# Side-chain substitutions in a minibinder against a cyclophilin-like fold protein

One tryptophan occurs in the whole of our target sequence, and it sits at the binding site, in company with tyrosines, glutamates, a methionine and a leucine. The target is a cyclophilin-like fold protein from Streptomyces, possibly one domain of a longer chain.

Here is the target: MKVALRVGDTTTQATLTDNATARAFATTLPVTVEMSDMLERELYGALPEPLPVAEKNRQTDYQAGQLVYWPPGPGLAVYYKHAGPPVPAPGMVVLGTIDGGLDAFTGHDGTAKVTIDRTG

And here is the 80-residue minibinder we started from: MKLSKESKSDKLIELFYALKAGDSSADEILESLRDDLSEDVFKRLKNLIDEYRNKNSKERIKIIRKFNKAVEKVIKEEEQ

Structure prediction before any mutation:
């Protein structure tokens, strides 16, 4: 399943992972998340409701280009850079991979609204 | 004992994610930074950790944003 991420005047695409959390996330679309840049590596914002999580799918490592669900928030993050230590166990759930255009997520001062919707 | 610049930055990033996770290790990581932070910064970060534990998710995002700004400021001062 492909989704579009709109931030400012830029739209990028992501491909959702085939897991229960990503499927549940897809049912909530369209969604707008007010995100802030965190540590010059991610945009992060709160989701209104928790998503279902299978503990086997939680991981502490992340890669640039990943859209992830952060269960303790509950929150949504876009990683645009990989730098520094992994997140604490038990970690987060990868929802998908952004197909390109990661510069769209950089350089935001303060908050930025990110709207996510199905393509097509 | 004072930490190297790289070790201090890594611990601050580790601390940020421990806060964001609601993990009890945040207290221990912050204490390990006591000699590497000013008293004002240490107290600020400690107060934010305590506030985080007492708030709902909507208020928690505000605390995370404040914590991020405080951590980024310390890291950037070390880069100069």
């Amino acid at each position: 399943m492909k989704v579009a991420l709109r931030v400012g005047d830029t739209t990028t695409q992501a491909t959702l992972t085939d897991n229960a959390t990503a499927r549940a996330f897809a049912t909530t679309l369209p969604v707008t998340v007010e995100m802030s840049d965190m540590l010059e590596r991610e945009l992060y914002g709160a989701l209104p409701e928790p998503l279902p999580v299978a503990e086997k799918n939680r991981q502490t490592d992340y890669q640039a280009g990943q859209l992830v669900y952060w269960p303790p928030g509950p929150g949504l993050a876009v990683y645009y850079k990989h730098a520094g230590p992994p997140v604490p166990a038990p970690g987060m759930v990868v929802l998908g991979t952004i197909d390109g255009g990661l510069d769209a997520f950089t350089g935001h001062d303060g908050t930025a609204k990110v709207t996510i919707d199905r393509t097509g | 004992m004072k930490l190297s610049k790289e070790s201090k930055s890594d611990k601050l990033i580790e601390l940020f994610y421990a806060l964001k996770a609601g993990d009890s290790s945040a207290d221990e990581i912050l204490e390990s930074l006591r000699d590497d932070l000013s008293e004002d910064v240490f107290k600020r970060l400690k107060n934010l950790i305590d506030e985080y534990r007492n708030k709902n998710s909507k208020e928690r995002i505000k605390i995370i944003r404040k914590f991020n700004k405080a951590v980024e400021k310390v890291i950037k001062e070390e880069e100069q």

Every structure and binding outcome you will meet was predicted by computer, and none was measured. The binder faced the target with helices 1 and 4. At each step, a script made substitutions in the best binder so far, the parent sequence, and the result was compared with that parent.

## I13W/A21N

We began on helix 1, where Ile13 rested against the target's Leu39, Arg41 and Pro85, and Ala21 against its Trp70. With tryptophan and asparagine in their places, predicted affinity fell sharply. No reliable bound arrangement emerged, so we could not tell which substitution was responsible.

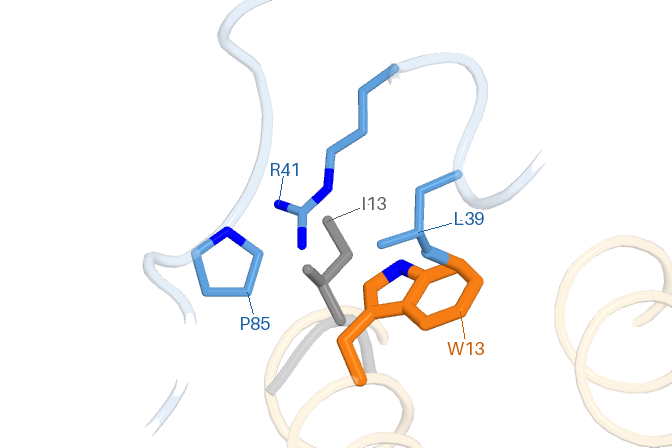
I13W near the target's Leu39, Arg41 and Pro85, with the old side chain in gray, the new one in orange and target residues in blue. Throughout, dashed lines are the polar contacts of just the one model drawn; some don't hold up in repeat predictions, and the text doesn't count them.

## F16W/R60P/I61L

The binder's Phe16 lay on the target's Met38 and Leu39. On helix 4, Arg60 grazed the target's Pro72, and Ile61 met its Tyr44. The modelled interaction got far weaker, again without a trustworthy complex. Proline disrupts helices, which made it a suspect, though only one of three.

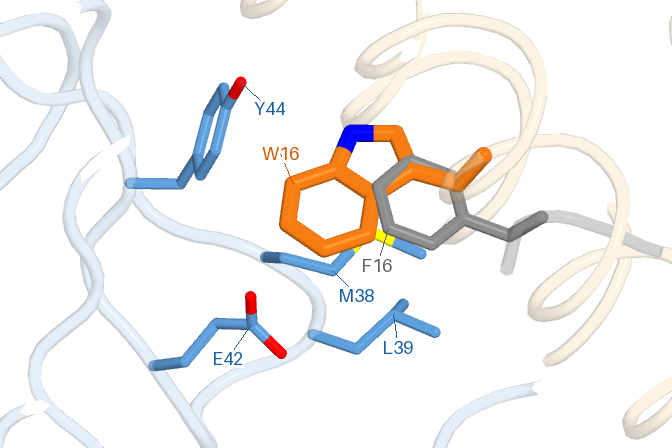
F16W with the target's Met38, Leu39, Glu42 and Tyr44.

## N68H

Asn68, on helix 4, hydrogen-bonded to the target's backbone at Asp37 and Leu39 and leaned on its Met38. Histidine left predicted binding about the same. It kept the bond to Leu39 and touched both hydrophobic side chains, apparently an adequate stand-in, but the parent sequence stayed.

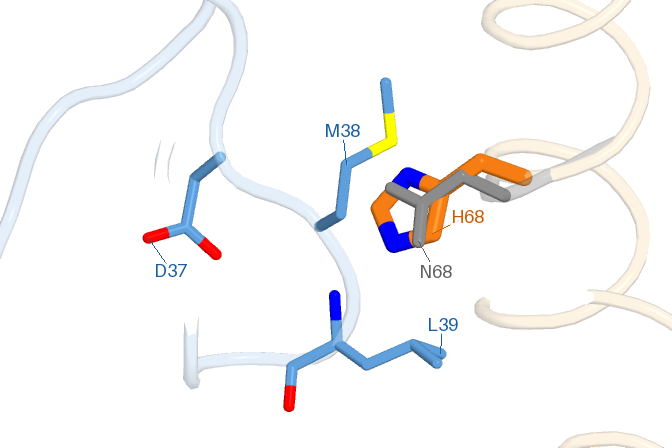
N68H with the target's Asp37, Met38 and Leu39.

## K20R/E72M

The binder's Lys20 formed a salt bridge with the target's Glu42, lay against Tyr44 and Trp70, and made a backbone hydrogen bond with Trp70. The binder's Glu72 touched the target's Leu39 and bonded to its backbone, close to the acidic Asp37.

Predicted affinity rose, and this became the parent sequence. Arg20 kept all of lysine's contacts, while Met72 settled against the target's Leu39 and Glu40. Removing a negative charge beside an acidic patch plausibly helped, although neither substitution was tested alone.

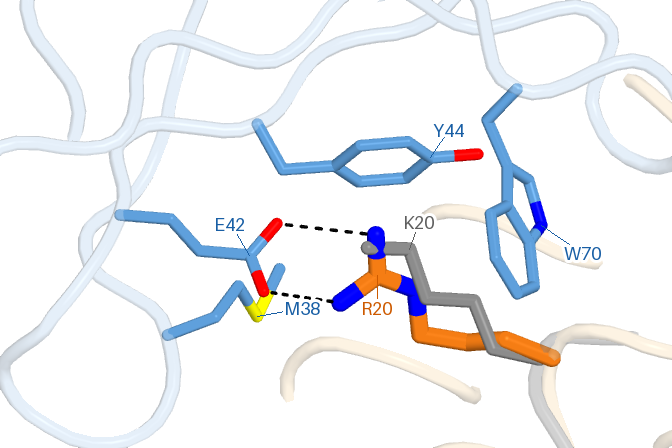
K20R with the target's Met38, Glu42, Tyr44 and Trp70.

## F16W/Y17F/N68D

Here Phe16 and Asn68 changed along with the binder's Tyr17, which touched the target's Leu39 and Val87 and hydrogen-bonded to Glu42 and Tyr79. The modelled interface deteriorated badly.

Trp16 kept its predecessor's partners, but Phe17, lacking a hydroxyl, lost both hydrogen bonds. Asp68 lost the bond to the target's Asp37 and brought a negative charge near it. Any of the three could have contributed.

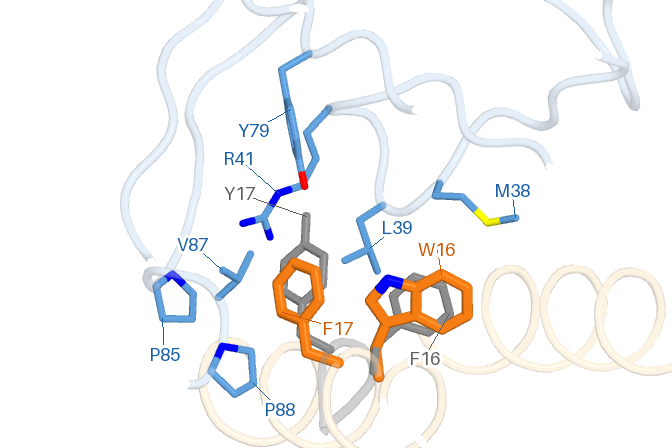
Y17F and F16W with the target's Met38, Leu39, Arg41, Tyr79, Pro85, Val87 and Pro88.

## R65K

The binder's Arg65 lay against the target's Ser36 and hydrogen-bonded to it. Predicted affinity held steady with lysine, and the parent sequence was kept. Lys65 still touched Ser36 but bonded to the target's Thr111, suggesting that either long, basic side chain could find a partner here.

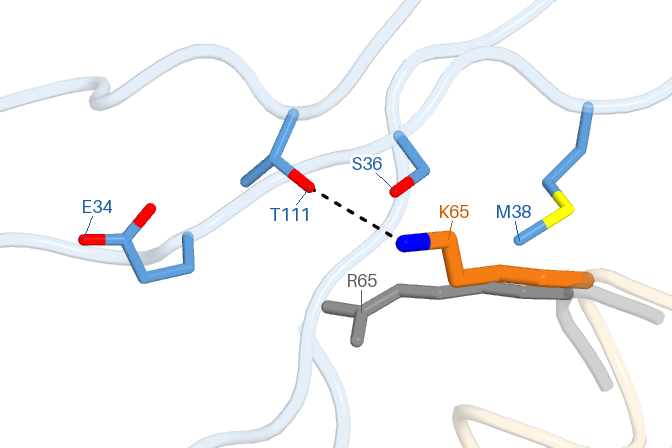
R65K with the target's Glu34, Ser36, Met38 and Thr111.

## N68W

Next, tryptophan replaced Asn68, the binder's link to the target backbone at Asp37 and Leu39. Predicted binding was much weaker. Trp68 touched the target's Met38 and Leu39 without those hydrogen bonds. Farther along the helix, Met72 lost its contacts and Lys76 its salt bridge to the target's Glu40, as if the large ring had propped helix 4 away.

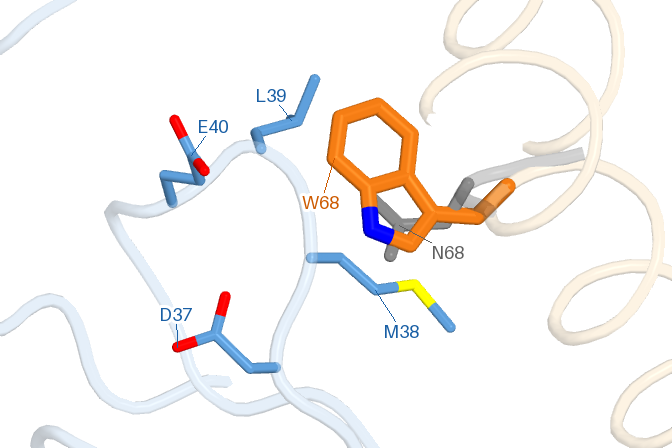
N68W with the target's Asp37, Met38, Leu39 and Glu40.

## D10G/M72R

The binder's Asp10 only brushed the target's Pro85, while Met72 lay across its Leu39 and Glu40. This pair decreased predicted affinity. Arg72 gained a salt bridge to Glu40, but it left Leu39, and the binder's Lys76 lost its own bridge. One charge pair seemed merely to replace another at the cost of hydrophobic contact. Gly10, which made no lasting contact, may also have loosened helix 1.

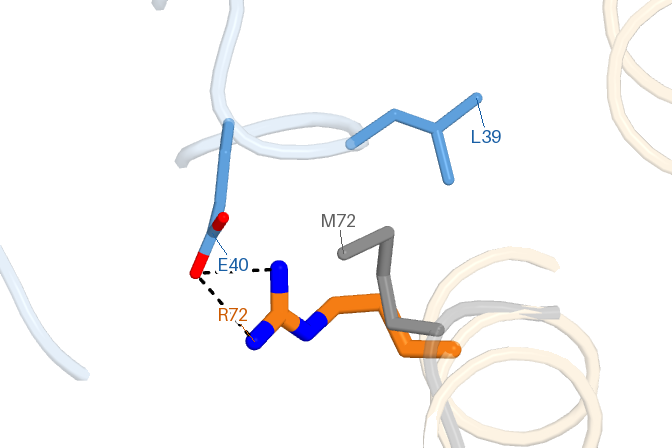
M72R with the target's Leu39 and Glu40.

## A18M

Ala18, on helix 1, hardly reached the target's Pro88. With methionine, the modelled interaction was essentially unchanged, so the parent sequence remained. Met18 did reach Pro88, but the binder's Ala21 lost touch with the target's Trp70, perhaps cancelling the gain.

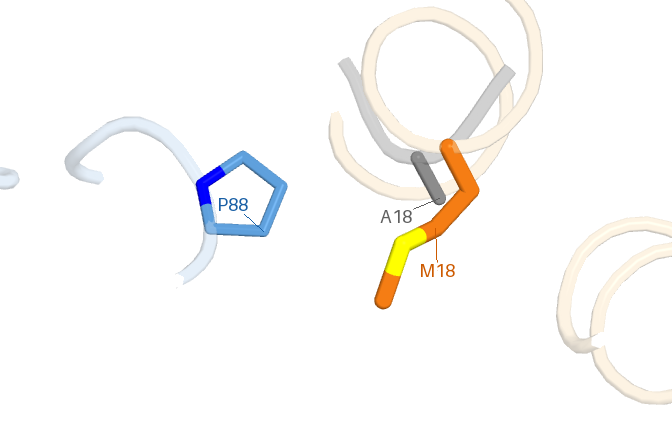
A18M with the target's Pro88.

## I13W/Y17L/I64A

In the parent sequence, Ile13 touched the target's Leu39 and Pro85, Tyr17 bonded to its Glu42 and Tyr79, and Ile64 rested on its Met38. The modelled interface deteriorated with these three substitutions.

Trp13 spread farther, reaching the target's Ala83 and Gly84. However, Leu17 could not make tyrosine's hydrogen bonds, and Ala64 scarcely reached Met38. Those losses may have outweighed the broader contact.

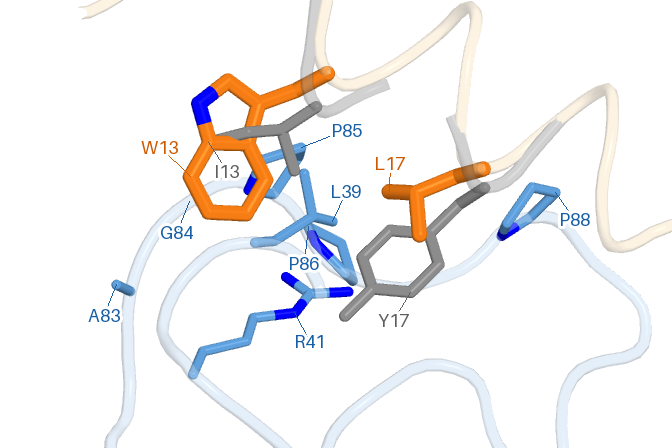
Y17L and I13W with the target's Leu39, Arg41, Ala83, Gly84, Pro85, Pro86 and Pro88.

## N68F

Phenylalanine now took the place of Asn68, beside the target's Asp37, Met38 and Leu39. Predicted affinity fell steeply. Phe68 touched Met38 and Leu39 but made no hydrogen bond, and the binder's Tyr17 lost its bonds to the target's Glu42 and Tyr79. A ring larger than histidine's apparently disturbed the fit well beyond its own position.

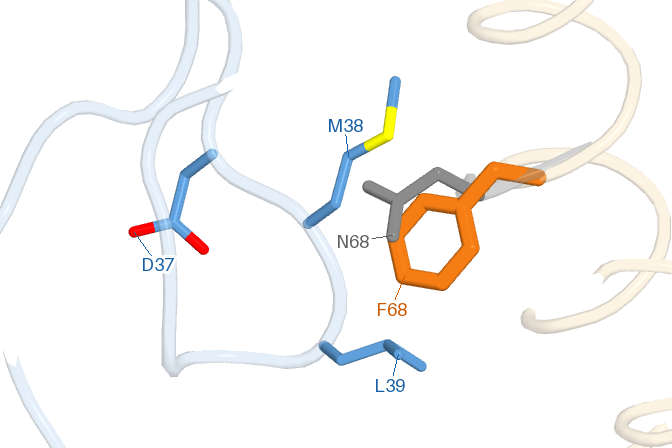
N68F with the target's Asp37, Met38 and Leu39.

## E14D/I64Y

The binder's Glu14 lay against the target's Pro85, and Ile64 against its Met38. Shortening one and enlarging the other made the modelled interaction weaker. Asp14 only grazed the target's Pro88, Tyr64 met Ser36 instead of Met38, and the binder's Arg20 and Ala21 both lost interactions with the target's Trp70. The tyrosine may have fitted poorly, but its effect was not isolated.

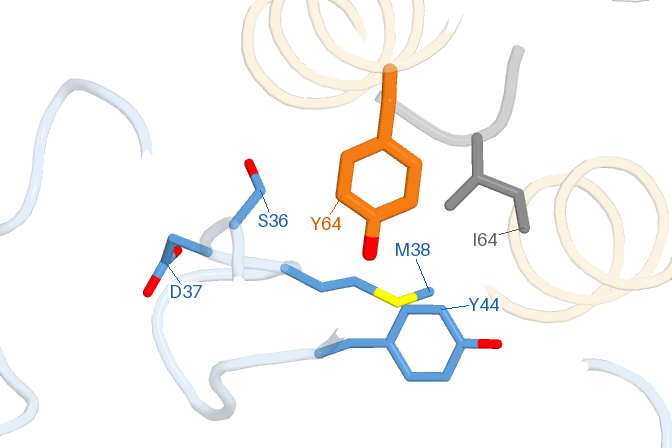
I64Y with the target's Ser36, Asp37, Met38 and Tyr44.

## I13V

Valine trimmed one carbon from the binder's Ile13, which touched the target's Leu39 and Pro85. Predicted binding was about as strong as before, and the parent sequence stood. Although some contacts shifted elsewhere, Val13 kept both partners, so that carbon seemed dispensable.

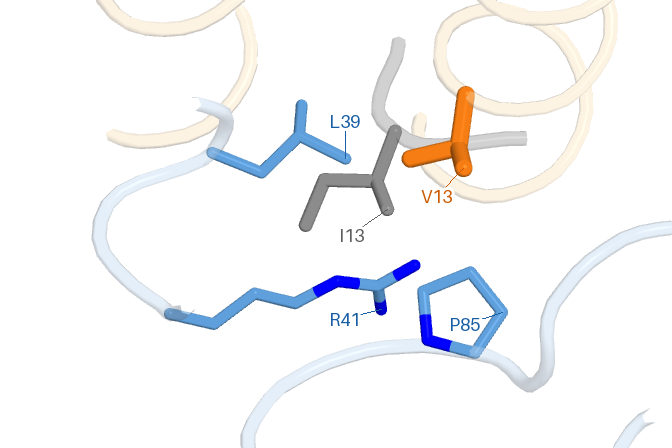
I13V with the target's Leu39, Arg41 and Pro85.

## N68G

Glycine removed the side chain of the binder's Asn68, which had touched the target's Met38 and bonded to its backbone. Predicted affinity increased, giving us a new parent sequence.

Gly68 itself barely met the target's Leu39, but the binder's Val71 now rested on that leucine, while Ile13 lost contact with it. Asparagine's hydrogen bonds were evidently not essential. Less bulk probably let helix 4 sit more snugly, which would also fit the tryptophan and phenylalanine results.

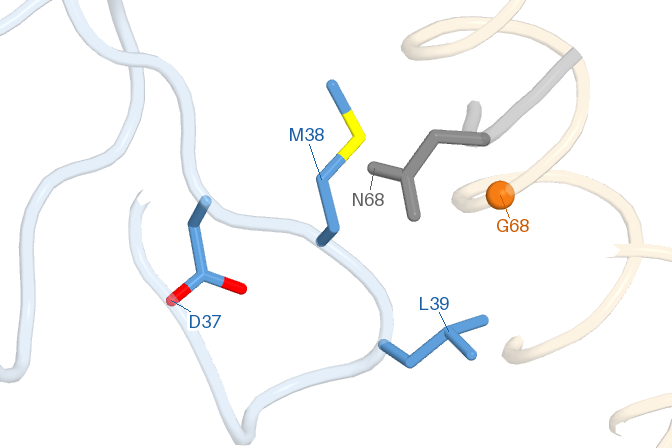
N68G with the target's Asp37, Met38 and Leu39.

## F16V

The binder's Phe16 spanned the target's Met38 and Leu39. With valine there, the modelled interface deteriorated severely. Val16 reached only Leu39, and the binder's Val71 lost its contact with that residue too. This single substitution suggested that the ring filled hydrophobic space that a short, branched side chain could not.

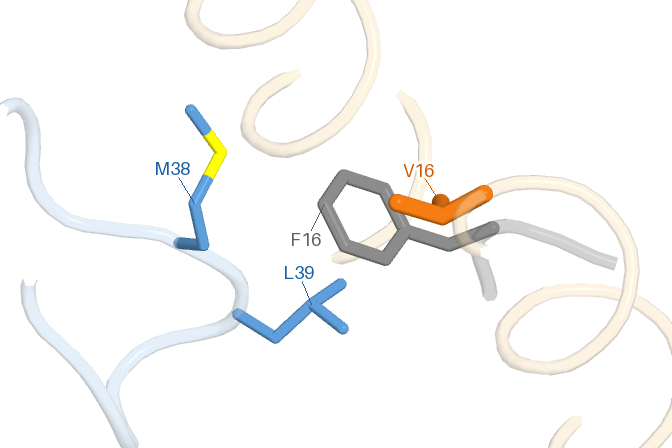
F16V with the target's Met38 and Leu39.

## R20F/M72V

The binder's Arg20 paired with the target's Glu42 beside Tyr44 and Trp70, and Met72 touched its Leu39 and Glu40. Predicted binding became far weaker. Val72 kept both partners, and Phe20 lay against the target's Met38, Tyr44 and Trp70. But Glu42 lost both the salt bridge and its hydrogen bond from the binder's Tyr17. Stranding that carboxylate was the likeliest cost, though valine may have shared the blame.

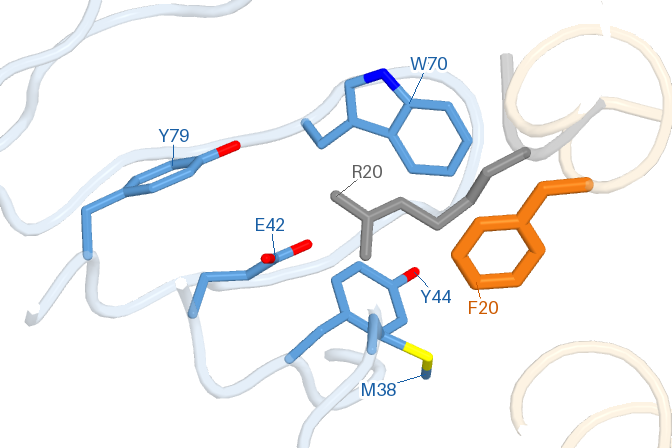
R20F with the target's Met38, Glu42, Tyr44, Trp70 and Tyr79.

## S9I/K58N/G68S

Neither Ser9 nor Lys58 of the binder made lasting contact with the target, and Gly68 just grazed its Leu39. The modelled interaction got stronger, and all three substitutions were carried forward.

Ile9 and Asn58 stayed clear of the target, while Ser68 touched its Met38 and restored a hydrogen bond to the Leu39 backbone. Serine plausibly supplied that bond without crowding, although indirect effects of the other two could not be excluded.

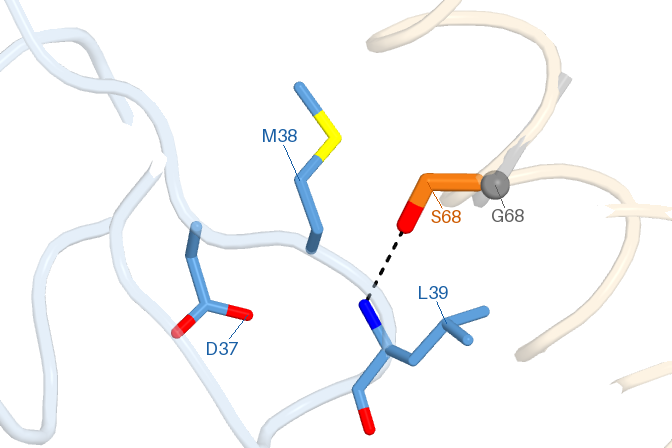
G68S with the target's Asp37, Met38 and Leu39.

## What this target wants from a binder

That brought us to the best design, which carried S9I/K20R/K58N/N68S/E72M. Its modelled interface was confidently placed, and its predicted binding was far stronger than at the start.

Here is its sequence: MKLSKESKIDKLIELFYALRAGDSSADEILESLRDDLSEDVFKRLKNLIDEYRNKNSNERIKIIRKFSKAVMKVIKEEEQ

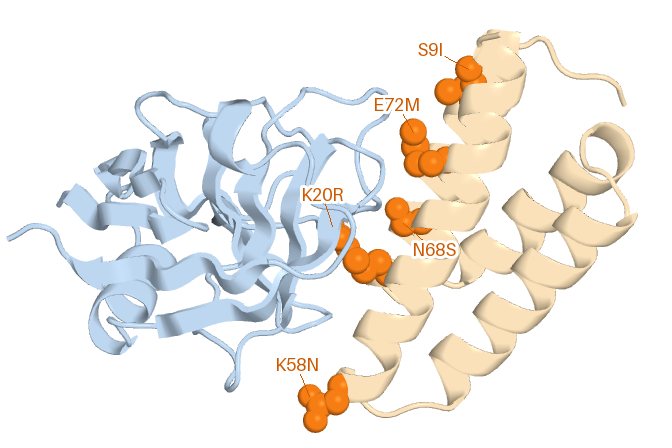
The final complex, with the target in pale blue, the binder in pale orange and side chains that differ from the start as orange spheres.

So what did the predictions favor? First, they favored hydrophobic cover for the target's Met38 and Leu39, provided by the binder's Phe16, Ile64, Val71 and Met72. Second, they favored partners for the target's Glu42: a basic residue at binder position 20, lying against Tyr44 and Trp70, and tyrosine at 17, which also bonded to the target's Tyr79. The evidence for those two came from combined substitutions. Third, they favored a small residue at binder position 68, with serine in the best design, while Lys76 paired with the target's Glu40.

Binder positions 13, 18 and 65 tolerated valine, methionine and lysine, respectively, without predicted gain. The predictions argued most clearly against shrinking Phe16 to valine or putting phenylalanine or tryptophan at 68. More tentatively, they argued against a charge at 72 and against taking away the polar partners of the target's Glu42.